The target is cell wall / vacuolar inhibitor of fructosidase 1 from Hibiscus trionum: MSLGQLPYESTCKQTPFYDLCVSMLGSDPRGSSATVSELGLIAARSVFATASGTLYQIATLLRSATDPNLKKALSGCVDSYNTITKTDIPAAIEALETNNPKKAVSSAADAANEAQRCEDGFGGKSPVSDNNKMVHDRAVILQSIASLLH

The starting design is a 63-residue minibinder: MRSSEARAIIPFMYRALKDFDDGDPTMKRLRKKLDDAENMTFEELQELMQEVLDFVIRNVMKK

The site is largely helical. Binder helices 1 and 3 cover a mostly nonpolar strip formed by target Phe48, Ala49, Ser52, Leu55, Tyr56 and Ala59, with the target's Arg45, Arg63 and Lys86 at its edges. The structures and binding effects described here, however plausible, are computed rather than measured. Each variant is built on and compared with the template, the best design so far, and all edits are to the binder.

## Variant 1: positions 1, 15, 46 and 49

Together, p.Met1Glu, p.Arg15Ala, p.Gln46Glu and p.Met49Phe are predicted to render the binder far less potent. Binder Gln46 and Met49 originally lie against target Phe48, while Met1 and Arg15 only graze the target. The variant cannot be placed reliably, so contacts cannot explain the loss. The template stands.

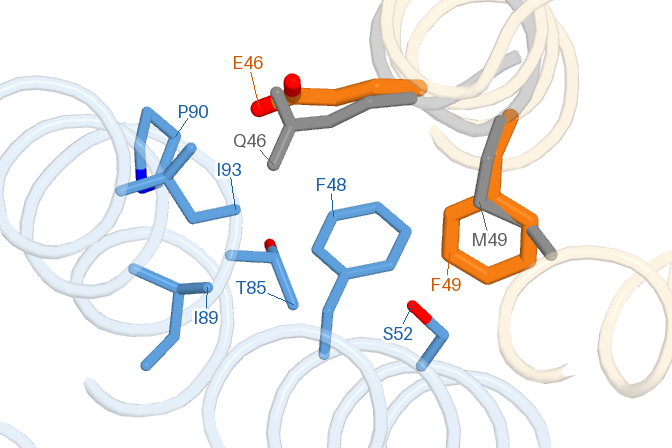
Edits p.Gln46Glu and p.Met49Phe near target Phe48, Ser52 and Ile93, with old side chains gray, new ones orange and target residues blue. Here and below, any dashes link polar atoms that lie close in one sampled model; the description keeps to bonds found in a majority of the models.

## Variant 2: position 12

The edit is p.Phe12Asn. Predicted verdict: gain. Binder Phe12 rests on target Gly53 and Tyr56, whereas Asn12 has no lasting contact, and binder Arg15 now settles against that tyrosine. The bulky ring may have been crowding this stretch of helix. Asn12 is carried forward.

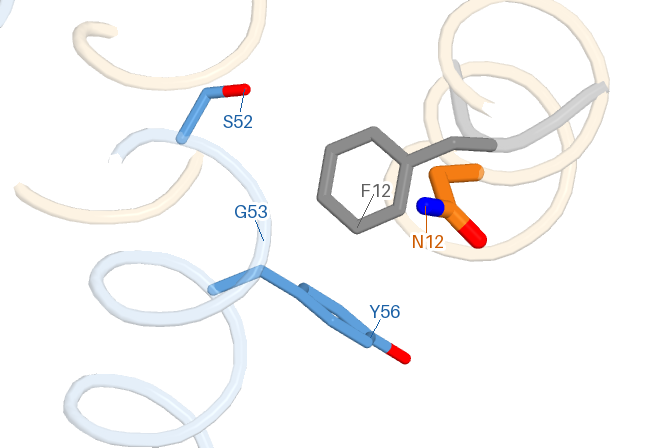
Edit p.Phe12Asn beside target Ser52, Gly53 and Tyr56.

## Variant 3: positions 50, 54, 57 and 60

Calculations indicate that p.Gln50Thr, p.Asp54Glu, p.Ile57Leu and p.Val60Glu jointly disfavor complex formation. The binder shifts, its residue 54 loses the salt bridge to target Lys86, and its Glu60 gives up valine's packing on target Ala59 and Leu62. Either loss could matter, but neither is isolated. None of the edits is kept.

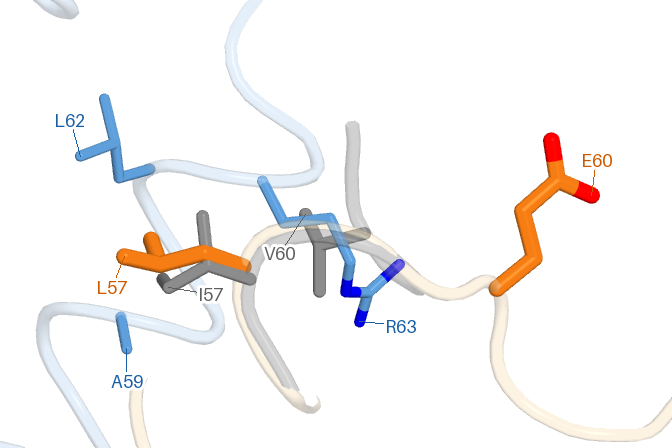
Edits p.Val60Glu and p.Ile57Leu near target Ala59, Leu62 and Arg63, with the old binder laid onto the new pose.

## Variant 4: position 4

After p.Ser4Pro, the binder is expected to roughly match the template in affinity. A hydrogen bond to target Ser27 gives way to packing on target Ser27 and Asp28, apparently an even trade. Proline is often tolerated at the start of a helix. The template keeps serine.

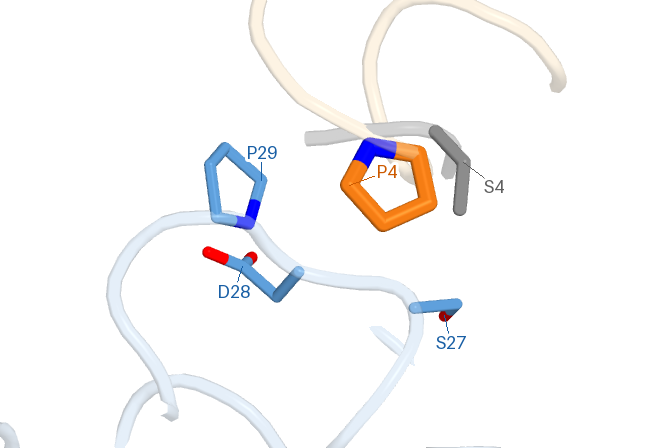
Edit p.Ser4Pro beside target Ser27, Asp28 and Pro29.

## Variant 5: positions 46 and 50

In the model, p.Gln46Met with p.Gln50Asn renders the binder more potent. Binder Met46 keeps the contact with target Phe48 and also reaches target Pro90 and Ile93, a nonpolar patch that plausibly suits methionine better than an amide. The shorter binder Asn50 preserves the hydrogen bond to the backbone of target Thr85. Both edits join the template, their shares unresolved.

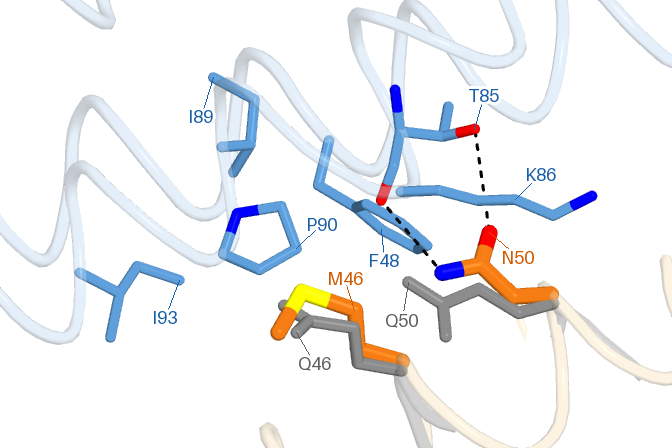
Edits p.Gln50Asn and p.Gln46Met near target Phe48, Thr85, Pro90 and Ile93.

## Variant 6: position 49

Here p.Met49Phe is assessed alone. Predicted verdict: loss. The ring touches target Phe48 and Ser52 as methionine does, but binder Asn50 comes off target Phe48, and binder Leu53 off target Ser52 and Tyr56. In this template, the rigid ring may displace its neighbors. Methionine stays.

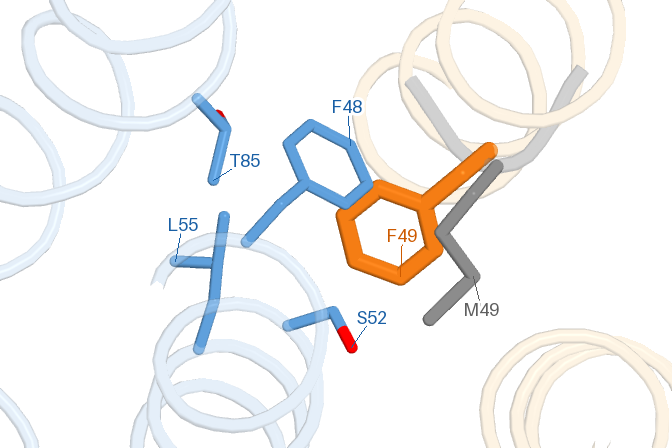
Edit p.Met49Phe among target Phe48, Ser52, Leu55 and Thr85.

## Variant 7: position 63

Calculations indicate that p.Lys63Gln is about neutral toward complex formation. The binder's last residue has no stable target contact in either form, so its charge probably matters little. The template is unchanged.

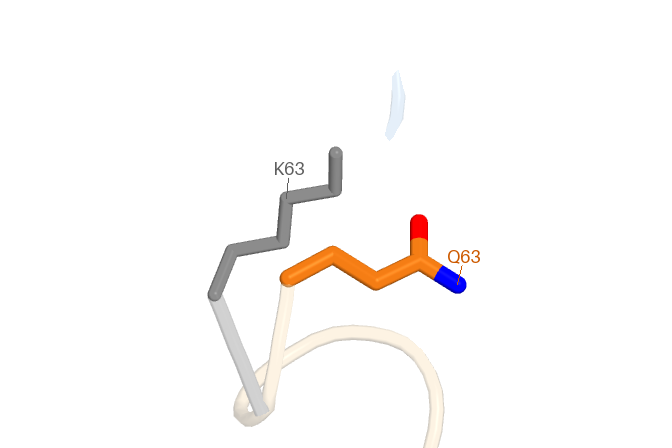
Edit p.Lys63Gln, with no target residue close enough to draw.

## Variant 8: positions 3, 5, 9 and 53

After p.Ser3Lys, p.Glu5Gln, p.Ile9Met and p.Leu53Ala, predicted affinity is about level with the template, although the pose moves. Binder residue 5 loses its hydrogen bonds to target Ser27 and Ser46, residue 9 moves from target Phe48 and Ala49 to Tyr56, and the small Ala53 no longer reaches target Ser52. Binder Asn12 replaces Asp19 in hydrogen bonding to target Tyr56, perhaps compensating. The edits are not retained.

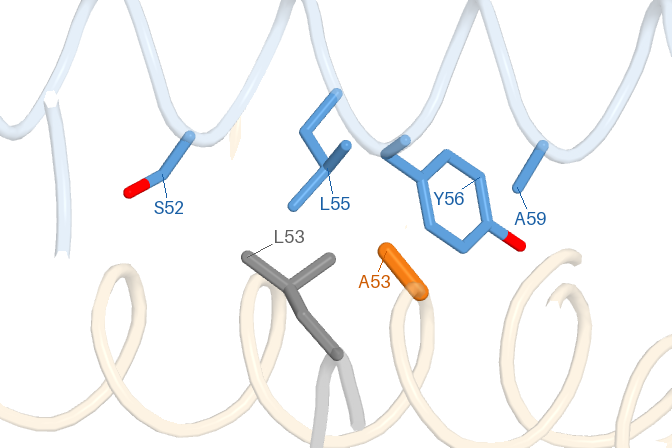
Edit p.Leu53Ala facing target Ser52, Leu55, Tyr56 and Ala59.

## Variant 9: positions 9, 42, 50 and 60

Combined, p.Ile9Arg, p.Phe42Tyr, p.Asn50Asp and p.Val60Thr are predicted to leave the binder far less potent. The binder shifts, and its residues 9, 42 and 50 all leave target Phe48. Binder Asp50 gains a salt bridge to target Lys86 but loses the backbone bond to target Thr85, while binder Thr60 adds a hydrogen bond to target Arg63. The new polar links seemingly cannot repay the lost packing, though no single edit can be blamed. The template stands.

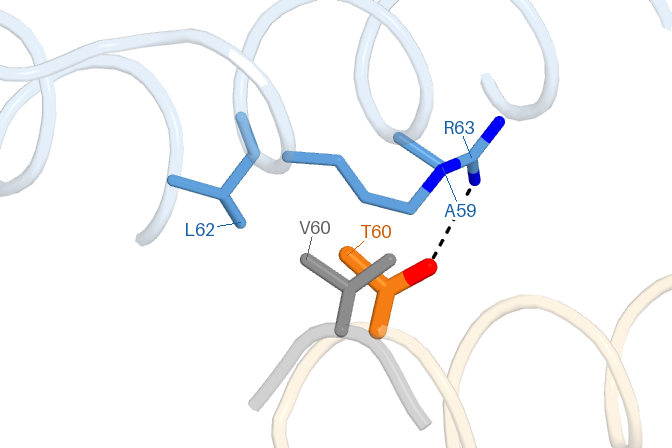
Edit p.Val60Thr beside target Ala59, Leu62 and Arg63.

## Variant 10: positions 4 and 15

This variant pairs p.Ser4Pro with p.Arg15Met. Predicted verdict: neutral. Binder Pro4 lies against target Ser27 and Asp28, while binder Met15 only brushes target Tyr56, and binder Asp19 loses its hydrogen bonds to the target. These changes may offset each other, and neither edit is kept.

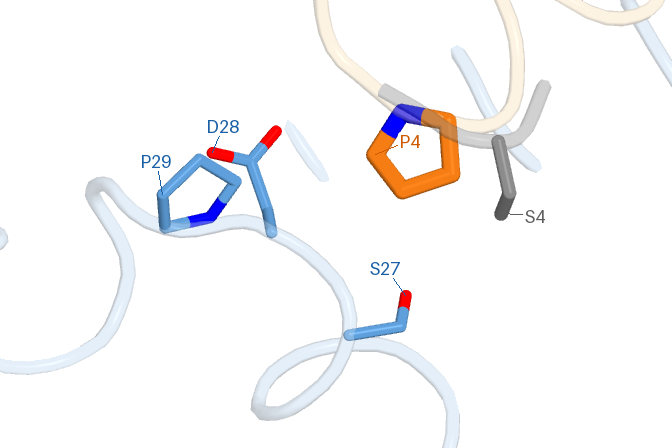
Edit p.Ser4Pro near target Ser27, Asp28 and Pro29.

## Variant 11: positions 4 and 54

By calculation, p.Ser4Asn with p.Asp54Asn has little effect on complex formation. Binder residue 4 still only skims target Ser27. Binder Asn54 replaces the salt bridge to target Lys86 with a hydrogen bond, suggesting that an uncharged partner can serve there. The template is unchanged.

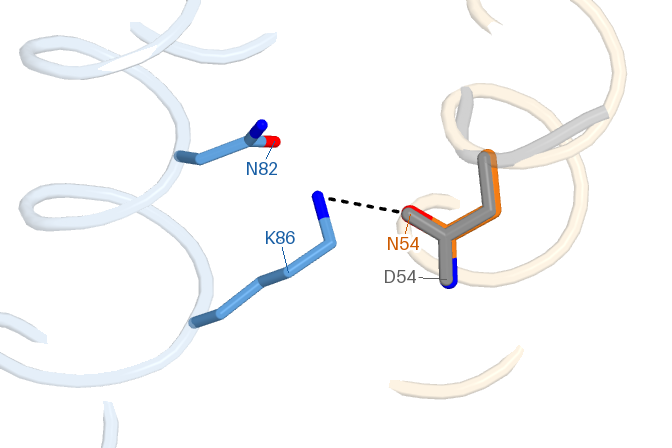
Edit p.Asp54Asn near target Asn82 and Lys86.

## Variant 12: position 15

After p.Arg15Met alone, the binder is expected to show about the template's affinity. Both side chains lean on target Tyr56, so the contact probably relies on chain length more than charge. Arginine stays.

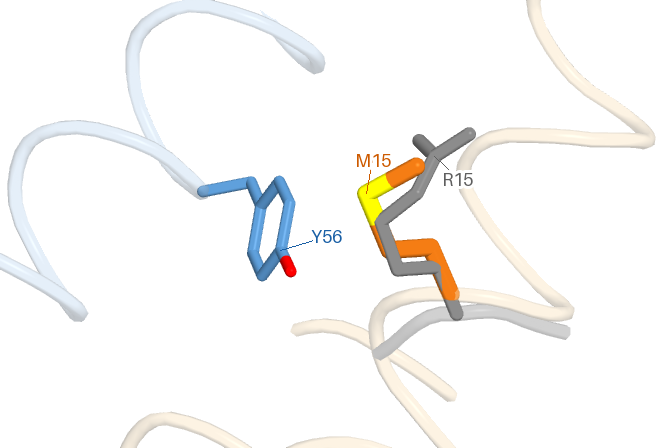
Edit p.Arg15Met beside target Tyr56.

## Variant 13: positions 11, 16, 27 and 57

Together, p.Pro11Lys, p.Ala16Leu, p.Met27His and p.Ile57Leu are predicted to render the binder more potent. Binder Leu16 offers target Tyr56 a larger nonpolar side chain, and binder Leu57 keeps the contacts with target Ala59 and Val78. Binder residues 11 and 27 hold no regular target contact, though removing proline may steady helix 1. Elsewhere, binder Asn12 and Met61 gain packing on target Tyr56 and Ser75 respectively, while binder Phe42, Met46 and Leu53 lose some. All the edits are carried forward, with none individually credited.

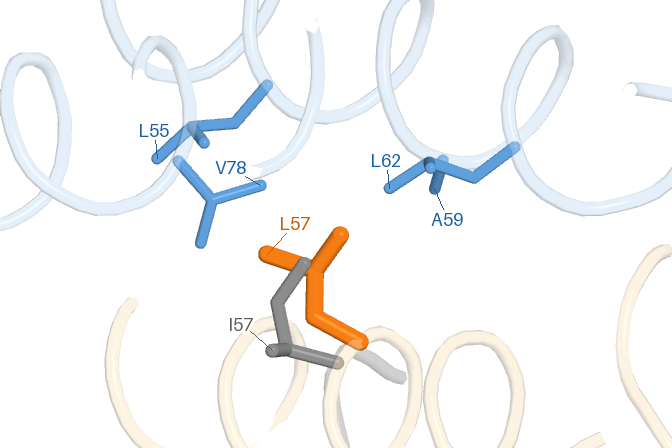
Edit p.Ile57Leu among target Leu55, Ala59, Leu62 and Val78.

## Variant 14: positions 19 and 53

The edits are p.Asp19Glu and p.Leu53Gln. Predicted verdict: loss. Binder Glu19 keeps the hydrogen bonds with target Tyr56 and Arg63. Binder Gln53 bonds to target Thr85 but leaves target Ser52, and binder Asn12 and Phe20 come off target Tyr56. Burying an amide beside target Leu55 may be costly, although that edit is not isolated. Neither is kept.

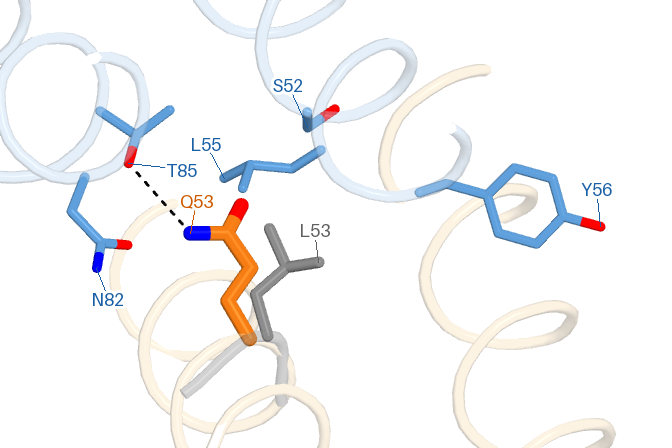
Edit p.Leu53Gln near target Ser52, Leu55, Tyr56 and Thr85.

## Variant 15: position 15 again

Calculations indicate that p.Arg15Met is roughly neutral toward complex formation on this template too. Methionine still rests on target Tyr56 and adds a backbone hydrogen bond with it, to no evident benefit. The template keeps arginine.

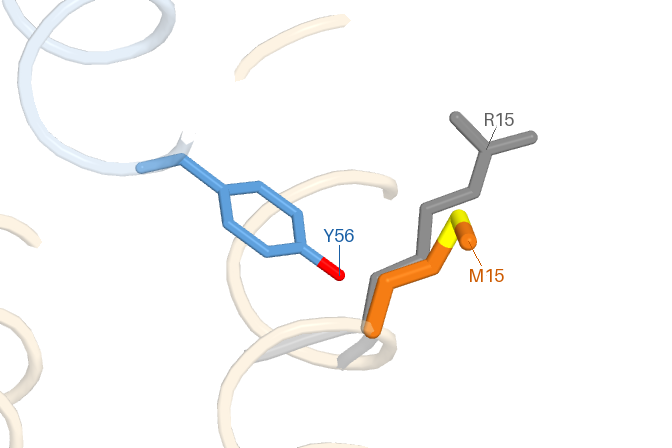
Edit p.Arg15Met next to target Tyr56.

## Variant 16: position 43

After p.Glu43Lys, modelled affinity is on a par with the template. Neither side chain engages the target consistently, which likely explains why this charge reversal on helix 3 is tolerated. It is not adopted.

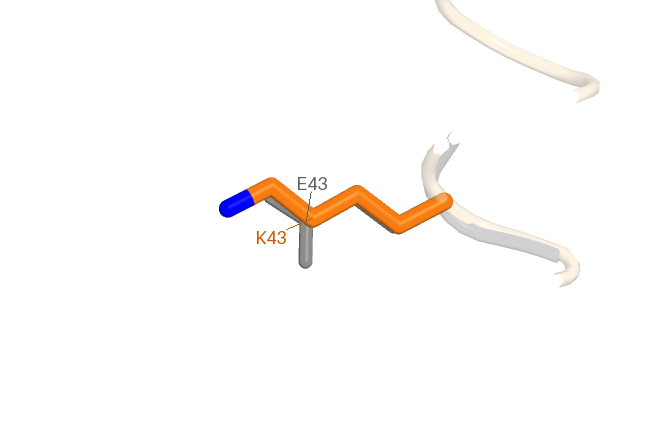
Edit p.Glu43Lys, with no target residue near enough to show.

## Variant 17: positions 9 and 49

Together, p.Ile9Val and p.Met49Phe are predicted to make the binder neither more nor less potent. Binder Val9 retains target Phe48 and Ala49, and binder Phe49 adds target Leu55 to methionine's contacts. The smaller valine may make room for a ring that was unfavorable alone, but the template has also changed since then. Neither edit is adopted.

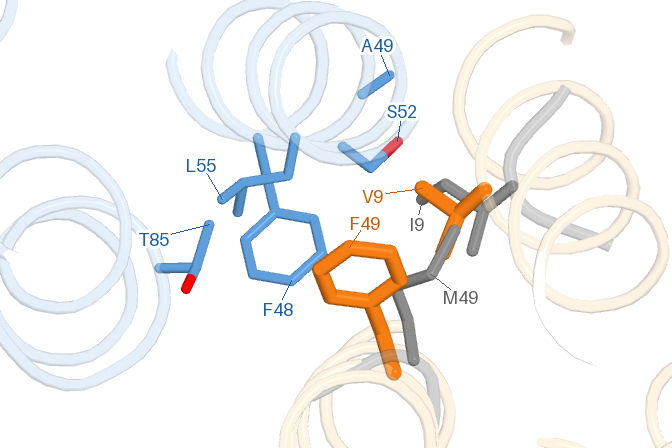
Edits p.Met49Phe and p.Ile9Val near target Phe48, Ala49, Ser52 and Leu55.

## The resulting design

The best design overall is variant 13: MRSSEARAIIKNMYRLLKDFDDGDPTHKRLRKKLDDAENMTFEELMELMNEVLDFVLRNVMKK

It carries p.Pro11Lys, p.Phe12Asn, p.Ala16Leu, p.Met27His, p.Gln46Met, p.Gln50Asn and p.Ile57Leu. It is predicted to bind far better than the starting design, and its interface is modelled with confidence.

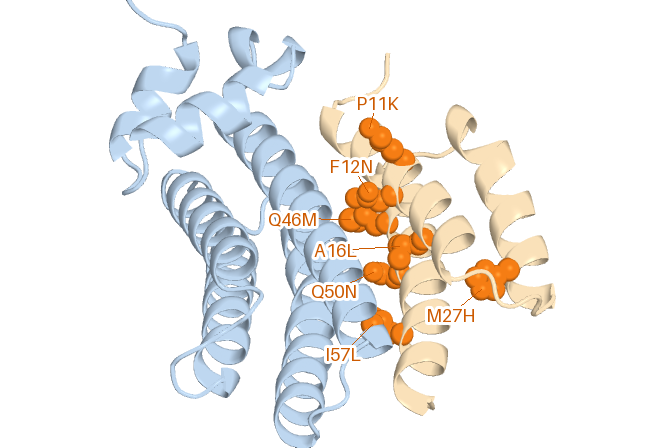
The whole final complex, with the target pale blue, the binder pale orange and side chains that differ from the start as orange spheres.

## What the target wants

The predictions favor nonpolar cover for target Phe48, supplied by binder Ile9, Met46 and Met49, with binder Asn50 alongside bonding to the backbone of target Thr85. Further along helix 3, they favor aliphatic side chains at binder 53, 57 and 60, against target Leu55, Ala59, Leu62 and Val78.

Around target Tyr56, the clearest preference is asparagine over phenylalanine at binder 12. Binder Leu16, Asp19 and Phe20 complete that surface, and binder 15 accepts arginine or methionine. Binder 54 can meet target Lys86 with aspartate or asparagine, and the edits tried at binder 4, 43 and 63 make little predicted difference.

The predictions argue against new charges around target Phe48, at binder 9, 46 or 50, and against glutamine at binder 53 or polar residues at binder 60, although all that evidence comes from combined edits. Phenylalanine at binder 49 depends on context and shows no gain. New hydrogen bonds or salt bridges are generally not favored when they cost packing on target Phe48 and Tyr56.